Tuning a nanobody against the ferredoxin CadC

The target is CadC, the putative ferredoxin component of the Rieske non-heme iron oxygenase CadABCD from Sphingomonadaceae.

Target sequence: MSISADDAASWHPITRSELIPEGEIFAATFGDREIAVYNVSGTFYATSNICTHAFALLSDGWLEDCVVECPLHNARFDVRDGAALASPAEGSLQCYPVRVADGVVEVSF

Starting nanobody: EVQLLESGGGLVQAGDSLRLSCAASGRTSNIRSMGWFRQAPGKEREFVAAIFISSGITYYADSVKGRFTISRDNAKNTVYLQMNSLKPEDTAIYYCAAAAVVRDRGGRRPIYLEYWGQGTQVTVSS

Computed backbone of the complex, before any changes:
Amino acid sequence: MSISADDAASWHPITRSELIPEGEIFAATFGDREIAVYNVSGTFYATSNICTHAFALLSDGWLEDCVVECPLHNARFDVRDGAALASPAEGSLQCYPVRVADGVVEVSF
Amino acid sequence: EVQLLESGGGLVQAGDSLRLSCAASGRTSNIRSMGWFRQAPGKEREFVAAIFISSGITYYADSVKGRFTISRDNAKNTVYLQMNSLKPEDTAIYYCAAAAVVRDRGGRRPIYLEYWGQGTQVTVSS
């Protein structure tokens, strides 16, 4: 496994962990990055917020367990690794490391 | 409910530039993103570029990155595609598209509606 991106990255605060309830998706913008943060049963994950199948935001979609469904054409992705799970989803989502530090959800990039 | 009108297509030579416009009218308040797709003869329609209205973030297909720029008129529901360094491979019908969110009455997940223009031909001769 390559970890070189994590070694060079800095941590960016998103919001307090209690502001992303279980089963919810939080959208954040950092410069030219649109990031979605998911709370999956108390574990946080982060991906690009842009659906690769269509130009829609995943944060407008639906999270069931670890699967996000894009609101346009119902493309589905596993938020843990960004993998496309079924047609019409194509490609994989960019993923970001996530941590909780002093109650704040942070992502690395 | 949303109508999209493209303009700016034409016949040009390789290396030339063109600027496409897409004006949205009708019930435009729910539009989340606008963008361009293209379809060459005998090929499937492919994504070109998009802009997200709220954030202003742009996204490009690899084949056009660095050559094409999508932008939006802040005062209007109009997006532009500036196409520089055109190649014969860019020959296609270019379609404007818009994605709008319609919230479910039952409080479930939102539903997107997808709107398309009629297309404008871009032909790049060698």
């Amino acid at each position: 496994m390559s970890i070189s991106a994590d070694d060079a990255a800095s941590w960016h605060p998103i919001t307090r962990s209690e502001l992303i309830p279980e089963g919810e998706i939080f959208a954040a913008t950092f410069g030219d990055r649109e990031i979605a943060v998911y709370n999956v049963s108390g574990t946080f994950y982060a991906t690009s917020n842009i659906c690769t199948h269509a130009f829609a935001l995943l944060s407008d979609g639906w999270l069931e367990d670890c699967v996000v469904e894009c609101p346009l054409h119902n493309a589905r992705f596993d938020v843990r690794d960004g993998a496309a799970l079924a047609s019409p989803a194509e490609g994989s989502l960019q993923c970001y490391p996530v941590r909780v530090a002093d109650g704040v959800v942070e992502v690395s990039f | 409910e949303v109508q999209l009108l493209e303009s700016g297509g034409g016949l040009v030579q390789a290396g030339d530039s063109l600027r496409l416009s897409c004006a949205a009218s009708g019930r435009t308040s729910n539009i989340r993103s606008m963008g361009w797709f293209r379809q060459a003869p005998g090929k499937e329609r492919e994504f070109v570029a998009a802009i997200f209205i709220s954030s202003g973030i742009t996204y490009y297909a690899d084949s056009v990155k660095g050559r094409f720029t999508i932008s939006r008129d802040n005062a209007k529901n109009t997006v532009y595609l500036q196409m520089n360094s055109l190649k014969p491979e860019d020959t296609a019908i270019y379609y404007c598209a818009a994605a709008a969110v319609v919230r479910d009455r039952g409080g479930r997940r939102p539903i997107y509606l997808e709107y398309w223009g009629q297309g404008t031909q871009v032909t790049v001769s060698s």

Both chains are numbered sequentially, without an antibody numbering scheme. All structures and binding effects here are computed, and none has been tested by experiment.

The nanobody surrounds the target's loop residue F55 with S33, F37, A50, F52, A97 and A99. Its CDR2 also reaches the target's T29 and D32 to E34, while CDR3 lies along W62 and P71 to H73. The binder's R32 and R109 form salt bridges with the target's D60 and E69, respectively. Each candidate makes replacements in the best design so far, initially this one, and is compared with it.

1. In CDR2, A50 touches the target's F55, and F52 lies against I50, F55, A56 and L57. What do A50M and F52Q do? Result: Predicted affinity decreases, and no reliable binding pose emerges. Methionine may crowd F55, or polar glutamine may suit this greasy patch poorly.

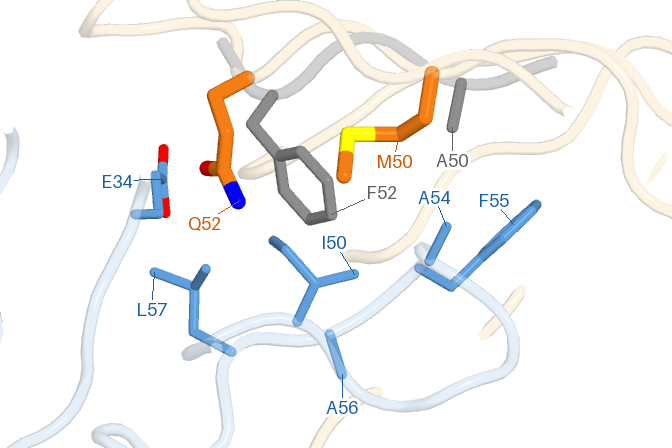
F52Q and A50M near the target's I50, F55 and L57, with old side chains gray, new ones orange and target residues blue. Each close-up shows one of several predicted models, with close polar atoms joined by dashes; the description keeps to bonds found in a majority of the models.

2. In CDR3, Y112 contacts the target's A56, P71 and L72 and hydrogen-bonds to L57, D60 and the P71 backbone. E114 touches L72 and hydrogen-bonds to H73. How do Y112K and E114S fare? Result: Predicted affinity decreases. The pose is uncertain, but lysine may fit badly beside these nonpolar residues.

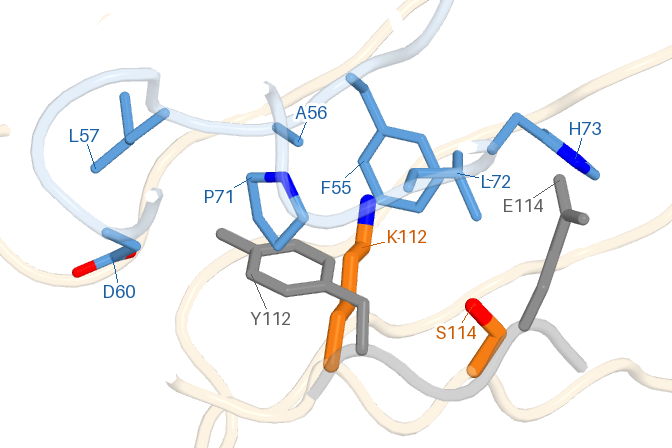
Y112K and E114S with the target's D60, P71, L72 and H73.

3. CDR3's P110 grazes the target's D60, G61 and P71, close to Y112. What follows from P110I with Y112F? Result: A large decrease in predicted affinity, with no dependable pose. Losing proline's rigidity or tyrosine's hydroxyl could be responsible.

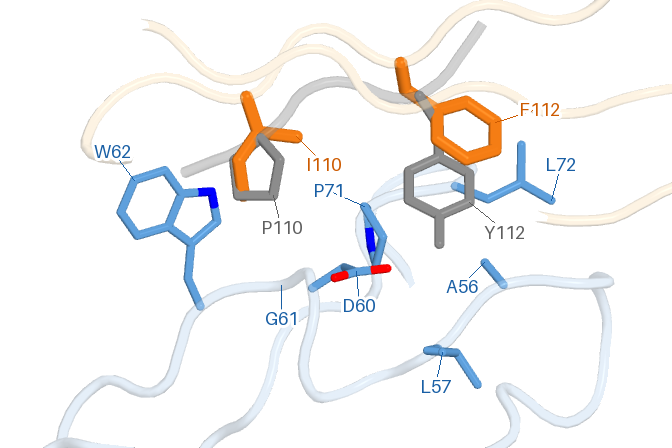
Y112F and P110I among the target's D60, G61 and P71.

4. R109 rests on the target's W62 and pairs with E69. What if R109Y accompanies Y112F? Result: Predicted affinity decreases, and the binder cannot be placed confidently. Tyrosine cannot form arginine's salt bridge, though Y112F may share the cost.

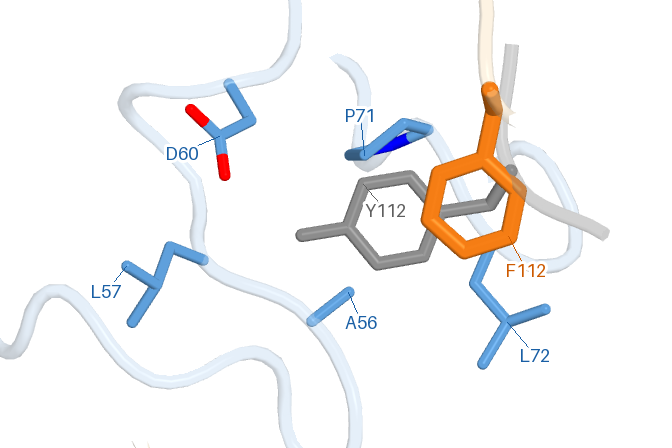
Y112F beside the target's L57, D60 and P71.

5. CDR2's I57 lies across the target's T29, D32, R33 and E34, while E114 meets L72 and H73. What comes of I57N and E114A? Result: Predicted affinity holds about steady. N57 hydrogen-bonds to the target's E34 and G31 backbone, while A114 loses the H73 bond and only brushes L72. Gain and loss may cancel.

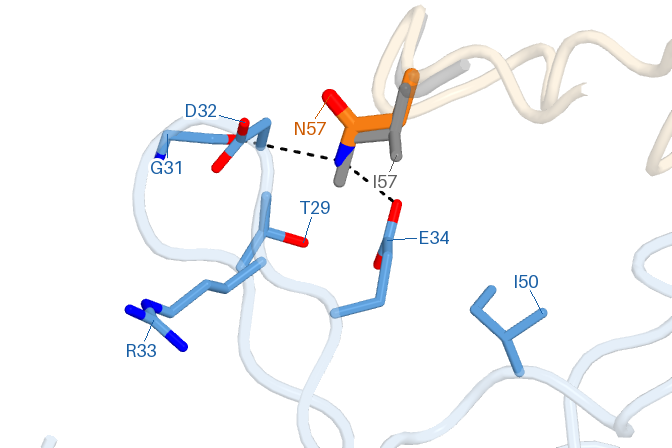
I57N near the target's G31, D32 and E34.

6. Take the same I57, and Y112 between the target's D60 and P71. How does I57L with Y112S compare? Result: Predicted affinity is essentially unchanged. Leucine keeps isoleucine's contacts, and S112 still touches P71 and L72 and bonds to the P71 backbone. Some F55 contacts and the E69 salt bridge disappear, so the contacts do not explain the tie.

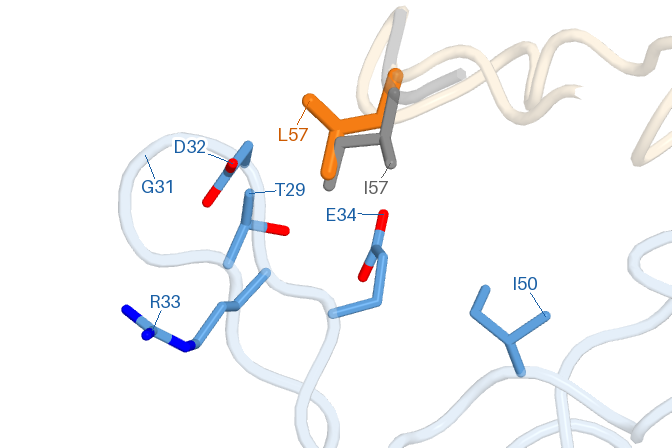
I57L against the target's T29, D32, R33 and E34.

7. CDR1's S33 touches the target's F55 and hydrogen-bonds to its backbone, whereas P110 makes only glancing contact. What about S33G and P110R? Result: Predicted affinity decreases, without a trustworthy pose. Glycine has no side chain to offer F55, and both replacements could loosen their loops.

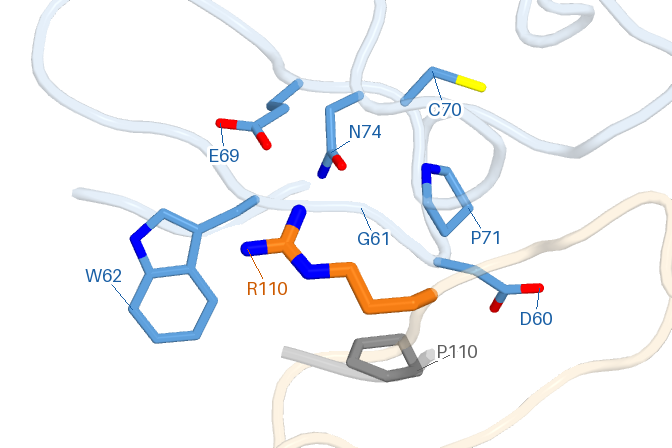
P110R, laid onto the earlier design's pose, near the target's D60, G61 and P71.

8. With S33 at the target's F55 and I57 beside D32 to E34, what do S33K and I57G bring? Result: Predicted affinity decreases sharply, and no clear pose is found. Lysine may be too long for the space by F55, while glycine gives up the side-chain contacts at 57.

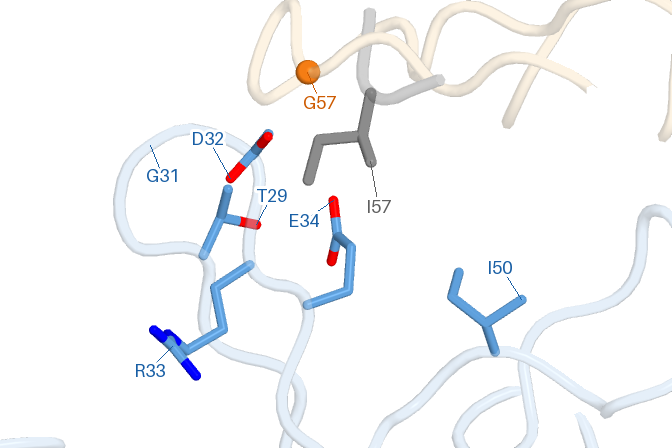
I57G by the target's T29, D32 and E34.

9. S33 bonds to the target's F55, and R109 pairs with E69. How do S33Y and R109E perform? Result: The decrease in predicted affinity is large, and the placement unresolved. Tyrosine could crowd F55, and glutamate would probably repel E69.

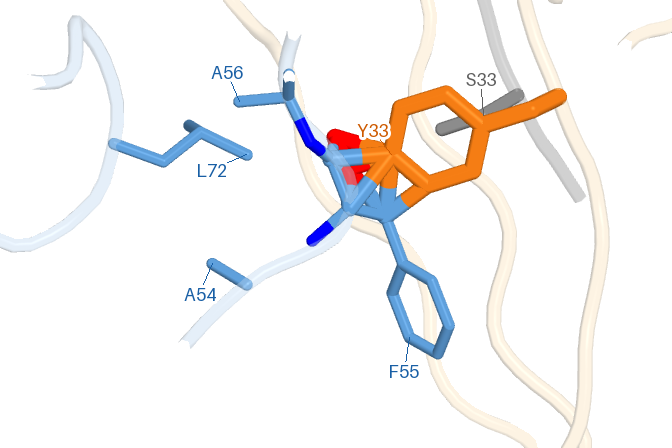
S33Y next to the target's A54, F55 and A56.

10. S33W alters that same F55 contact, and Y112F alters the residue bonded to the target's D60. What is their joint effect? Result: Predicted affinity decreases steeply, with no convincing pose. Every enlargement of S33 so far accompanies a large loss, suggesting limited room, although none is tested alone.

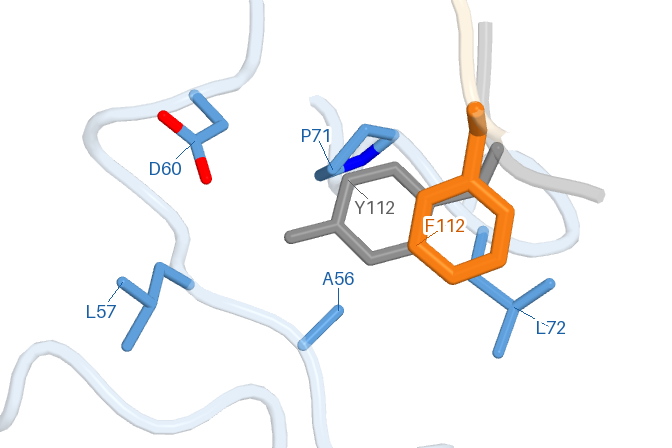
Y112F with the target's A56, D60 and L72.

11. F52 covers the target's I50 and F55 to L57, and nearby binder residue S55 skims T29 and E34. What happens with F52Y and S55N? Result: Predicted affinity decreases greatly. The pose is unreliable, but an added hydroxyl may be awkward in this nonpolar patch.

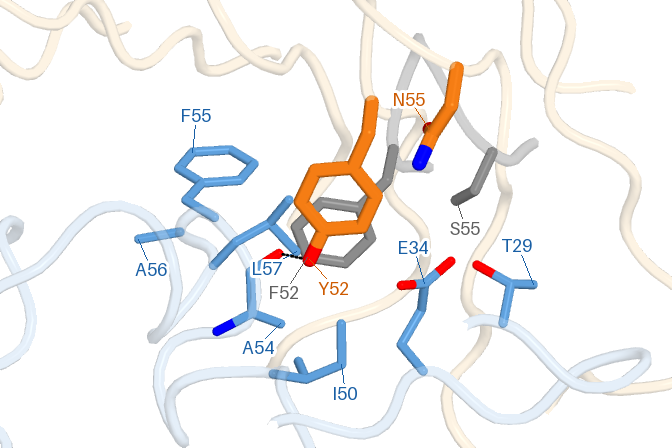
F52Y and S55N near the target's E34, I50 and F55.

12. I57 spans the target's T29 and D32 to E34, and CDR2's Y59 just reaches I50. What do I57V and Y59S yield? Result: Predicted affinity increases, making this the best design so far, and both replacements carry forward. V57 retains only D32 and E34, and S59 remains marginal to I50, so the contacts offer no clear explanation.

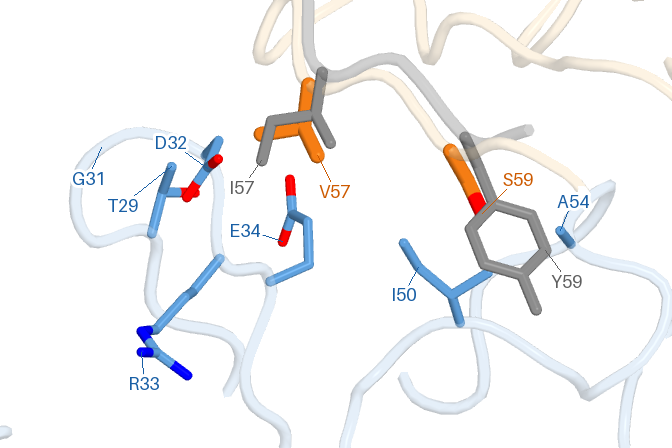
I57V and Y59S with the target's D32, E34 and I50.

13. CDR1's R32 pairs with the target's D60, and V57 touches D32 and E34. Do R32K and V57N shift anything? Result: There is little change in predicted affinity. N57 hydrogen-bonds to E34, while K32 touches D60 without a salt bridge. The binder's F47 and R103 gain contacts as Y112 loses its D60 bond, perhaps an even trade.

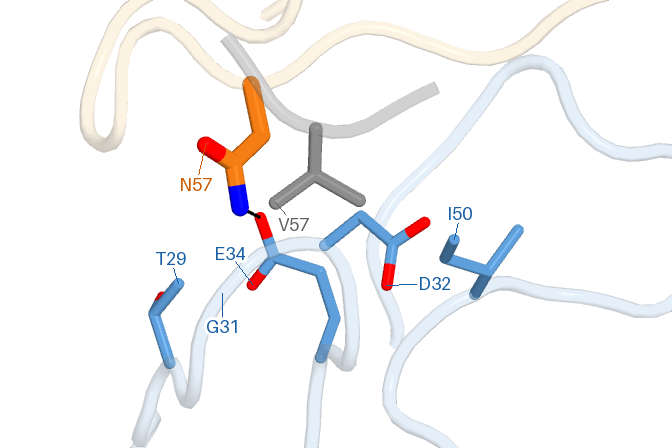
V57N near the target's D32 and E34.

14. V57 sits by the target's D32 and E34, and CDR3's A99 touches F55. Where does V57N with A99L lead? Result: Predicted affinity increases greatly, and both replacements enter the best design so far. N57 hydrogen-bonds to the target's E34 and G31 backbone, and L99 reaches A56 as well as F55. The binder's F47 joins in at F55, and R103 bonds to the D60 backbone as Y112 leaves D60. Since N57 appears in earlier ties, fuller packing by leucine plausibly contributes, but it is not isolated.

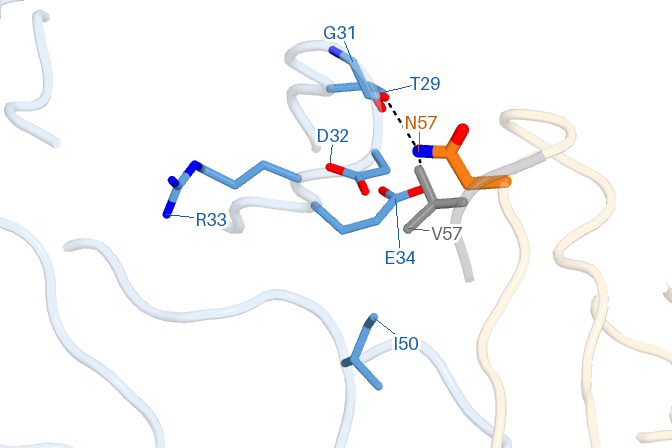
V57N beside the target's G31, D32 and E34.

15. F52 and CDR3's A97 both touch the target's F55. What do F52Y and A97Y do there? Result: A marked decrease in predicted affinity. Y52 trades A56 for E34, Y97 merely grazes L72, and L99 loses F55. N57 and Y112 each lose a hydrogen bond too. The extra bulk probably distorts the pocket.

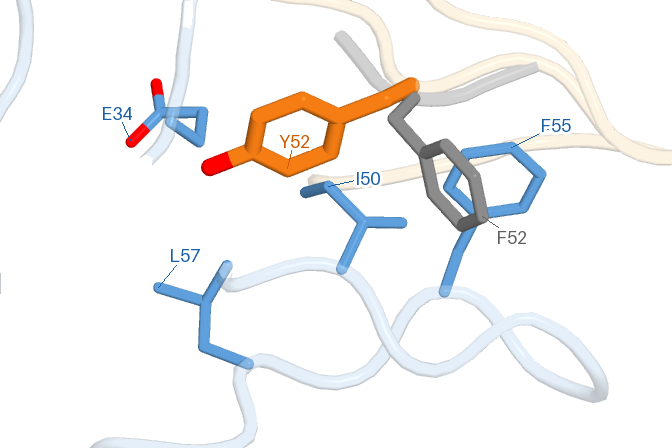
F52Y, with the old binder laid onto the new pose, near the target's E34, I50, F55 and L57.

16. R32 forms a salt bridge with the target's D60, while CDR3's R108 hardly meets W62. How do R32K and R108G fare? Result: Predicted affinity stays about level. K32 touches D60 without the bridge, and G108 remains peripheral, suggesting that neither arginine is essential.

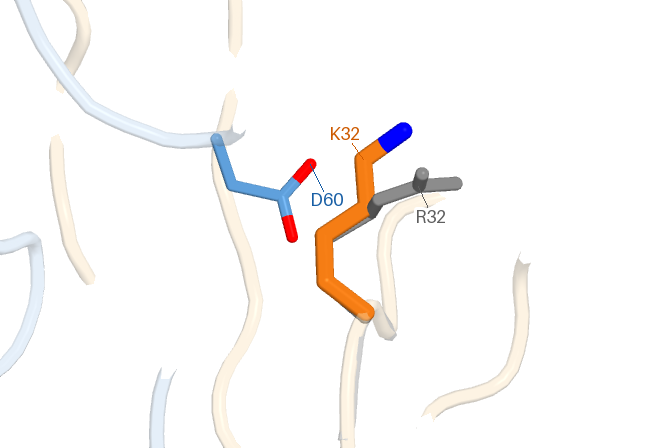
R32K beside the target's D60.

17. N57 bonds to the target's G31 and E34. R109 now lies on W62 and pairs with E64 and E69, despite the like charge of R76 nearby. What follows from N57S and R109S? Result: Predicted affinity decreases substantially, leaving no credible pose. Serine may be too short for N57's bonds and cannot supply R109's charge.

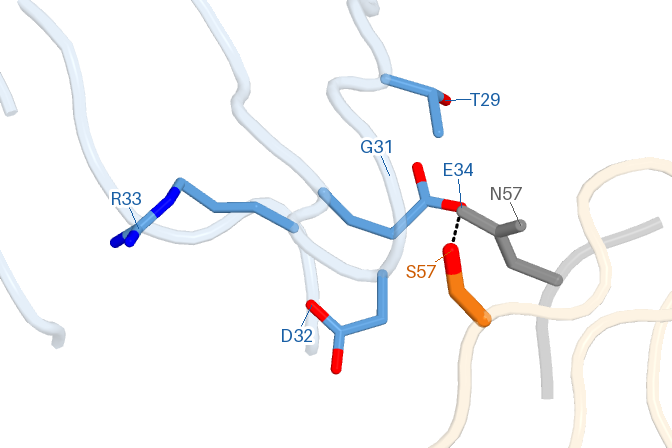
N57S near the target's G31, D32 and E34.

18. R108 skirts the target's W62, while Y112 now contacts G61, P71 and N74 and hydrogen-bonds to E69. What about R108T with Y112F? Result: Predicted affinity decreases. T108 stays peripheral, F112 loses N74 and the E69 bond, and N57 loses its G31 bond. With R108G tolerated earlier, the missing hydroxyl is the likelier cause.

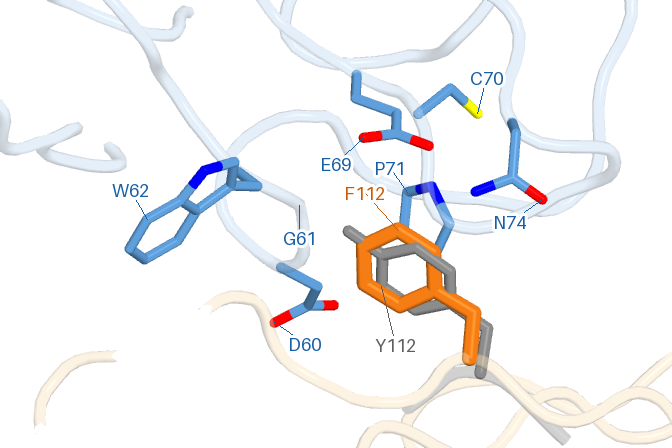
Y112F among the target's G61, E69, P71 and N74.

The best design overall is candidate 14, which differs from the start by I57N, Y59S and A99L. Its predicted affinity is far higher, and its interface is modeled with moderate confidence.

Final nanobody: EVQLLESGGGLVQAGDSLRLSCAASGRTSNIRSMGWFRQAPGKEREFVAAIFISSGNTSYADSVKGRFTISRDNAKNTVYLQMNSLKPEDTAIYYCAALAVVRDRGGRRPIYLEYWGQGTQVTVSS

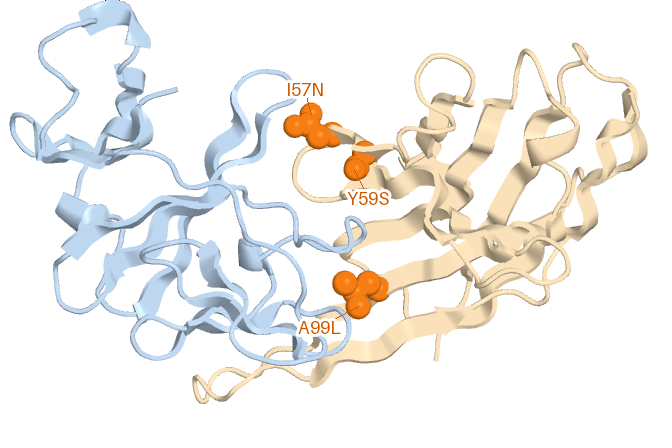
The whole final complex, with the target pale blue, the binder pale orange and side chains that differ from the start as orange spheres.

What does this target want? The predictions favor a snug, largely nonpolar pocket around its F55: aromatic F37, F47 and F52, small A50 and A97, leucine at 99, and a small S33 bonding to the target's backbone.

Around that pocket, they favor matched polar partners: N57 for the target's G31 and E34, positive R109 for E64 and E69, and Y112 for P71 and E69. R103 and P110 add contacts from the target's D60 to W62. Binder positions 32, 108 and 114 seem more forgiving, and 57 also accepts aliphatic side chains.

The predictions argue against bulk at 33, 50 or 97, polar groups at 52, replacing P110, removing the positive charge at 109, and phenylalanine or lysine at 112, although serine there is tolerated in one pairing. Because every candidate pairs replacements, these preferences remain inferences.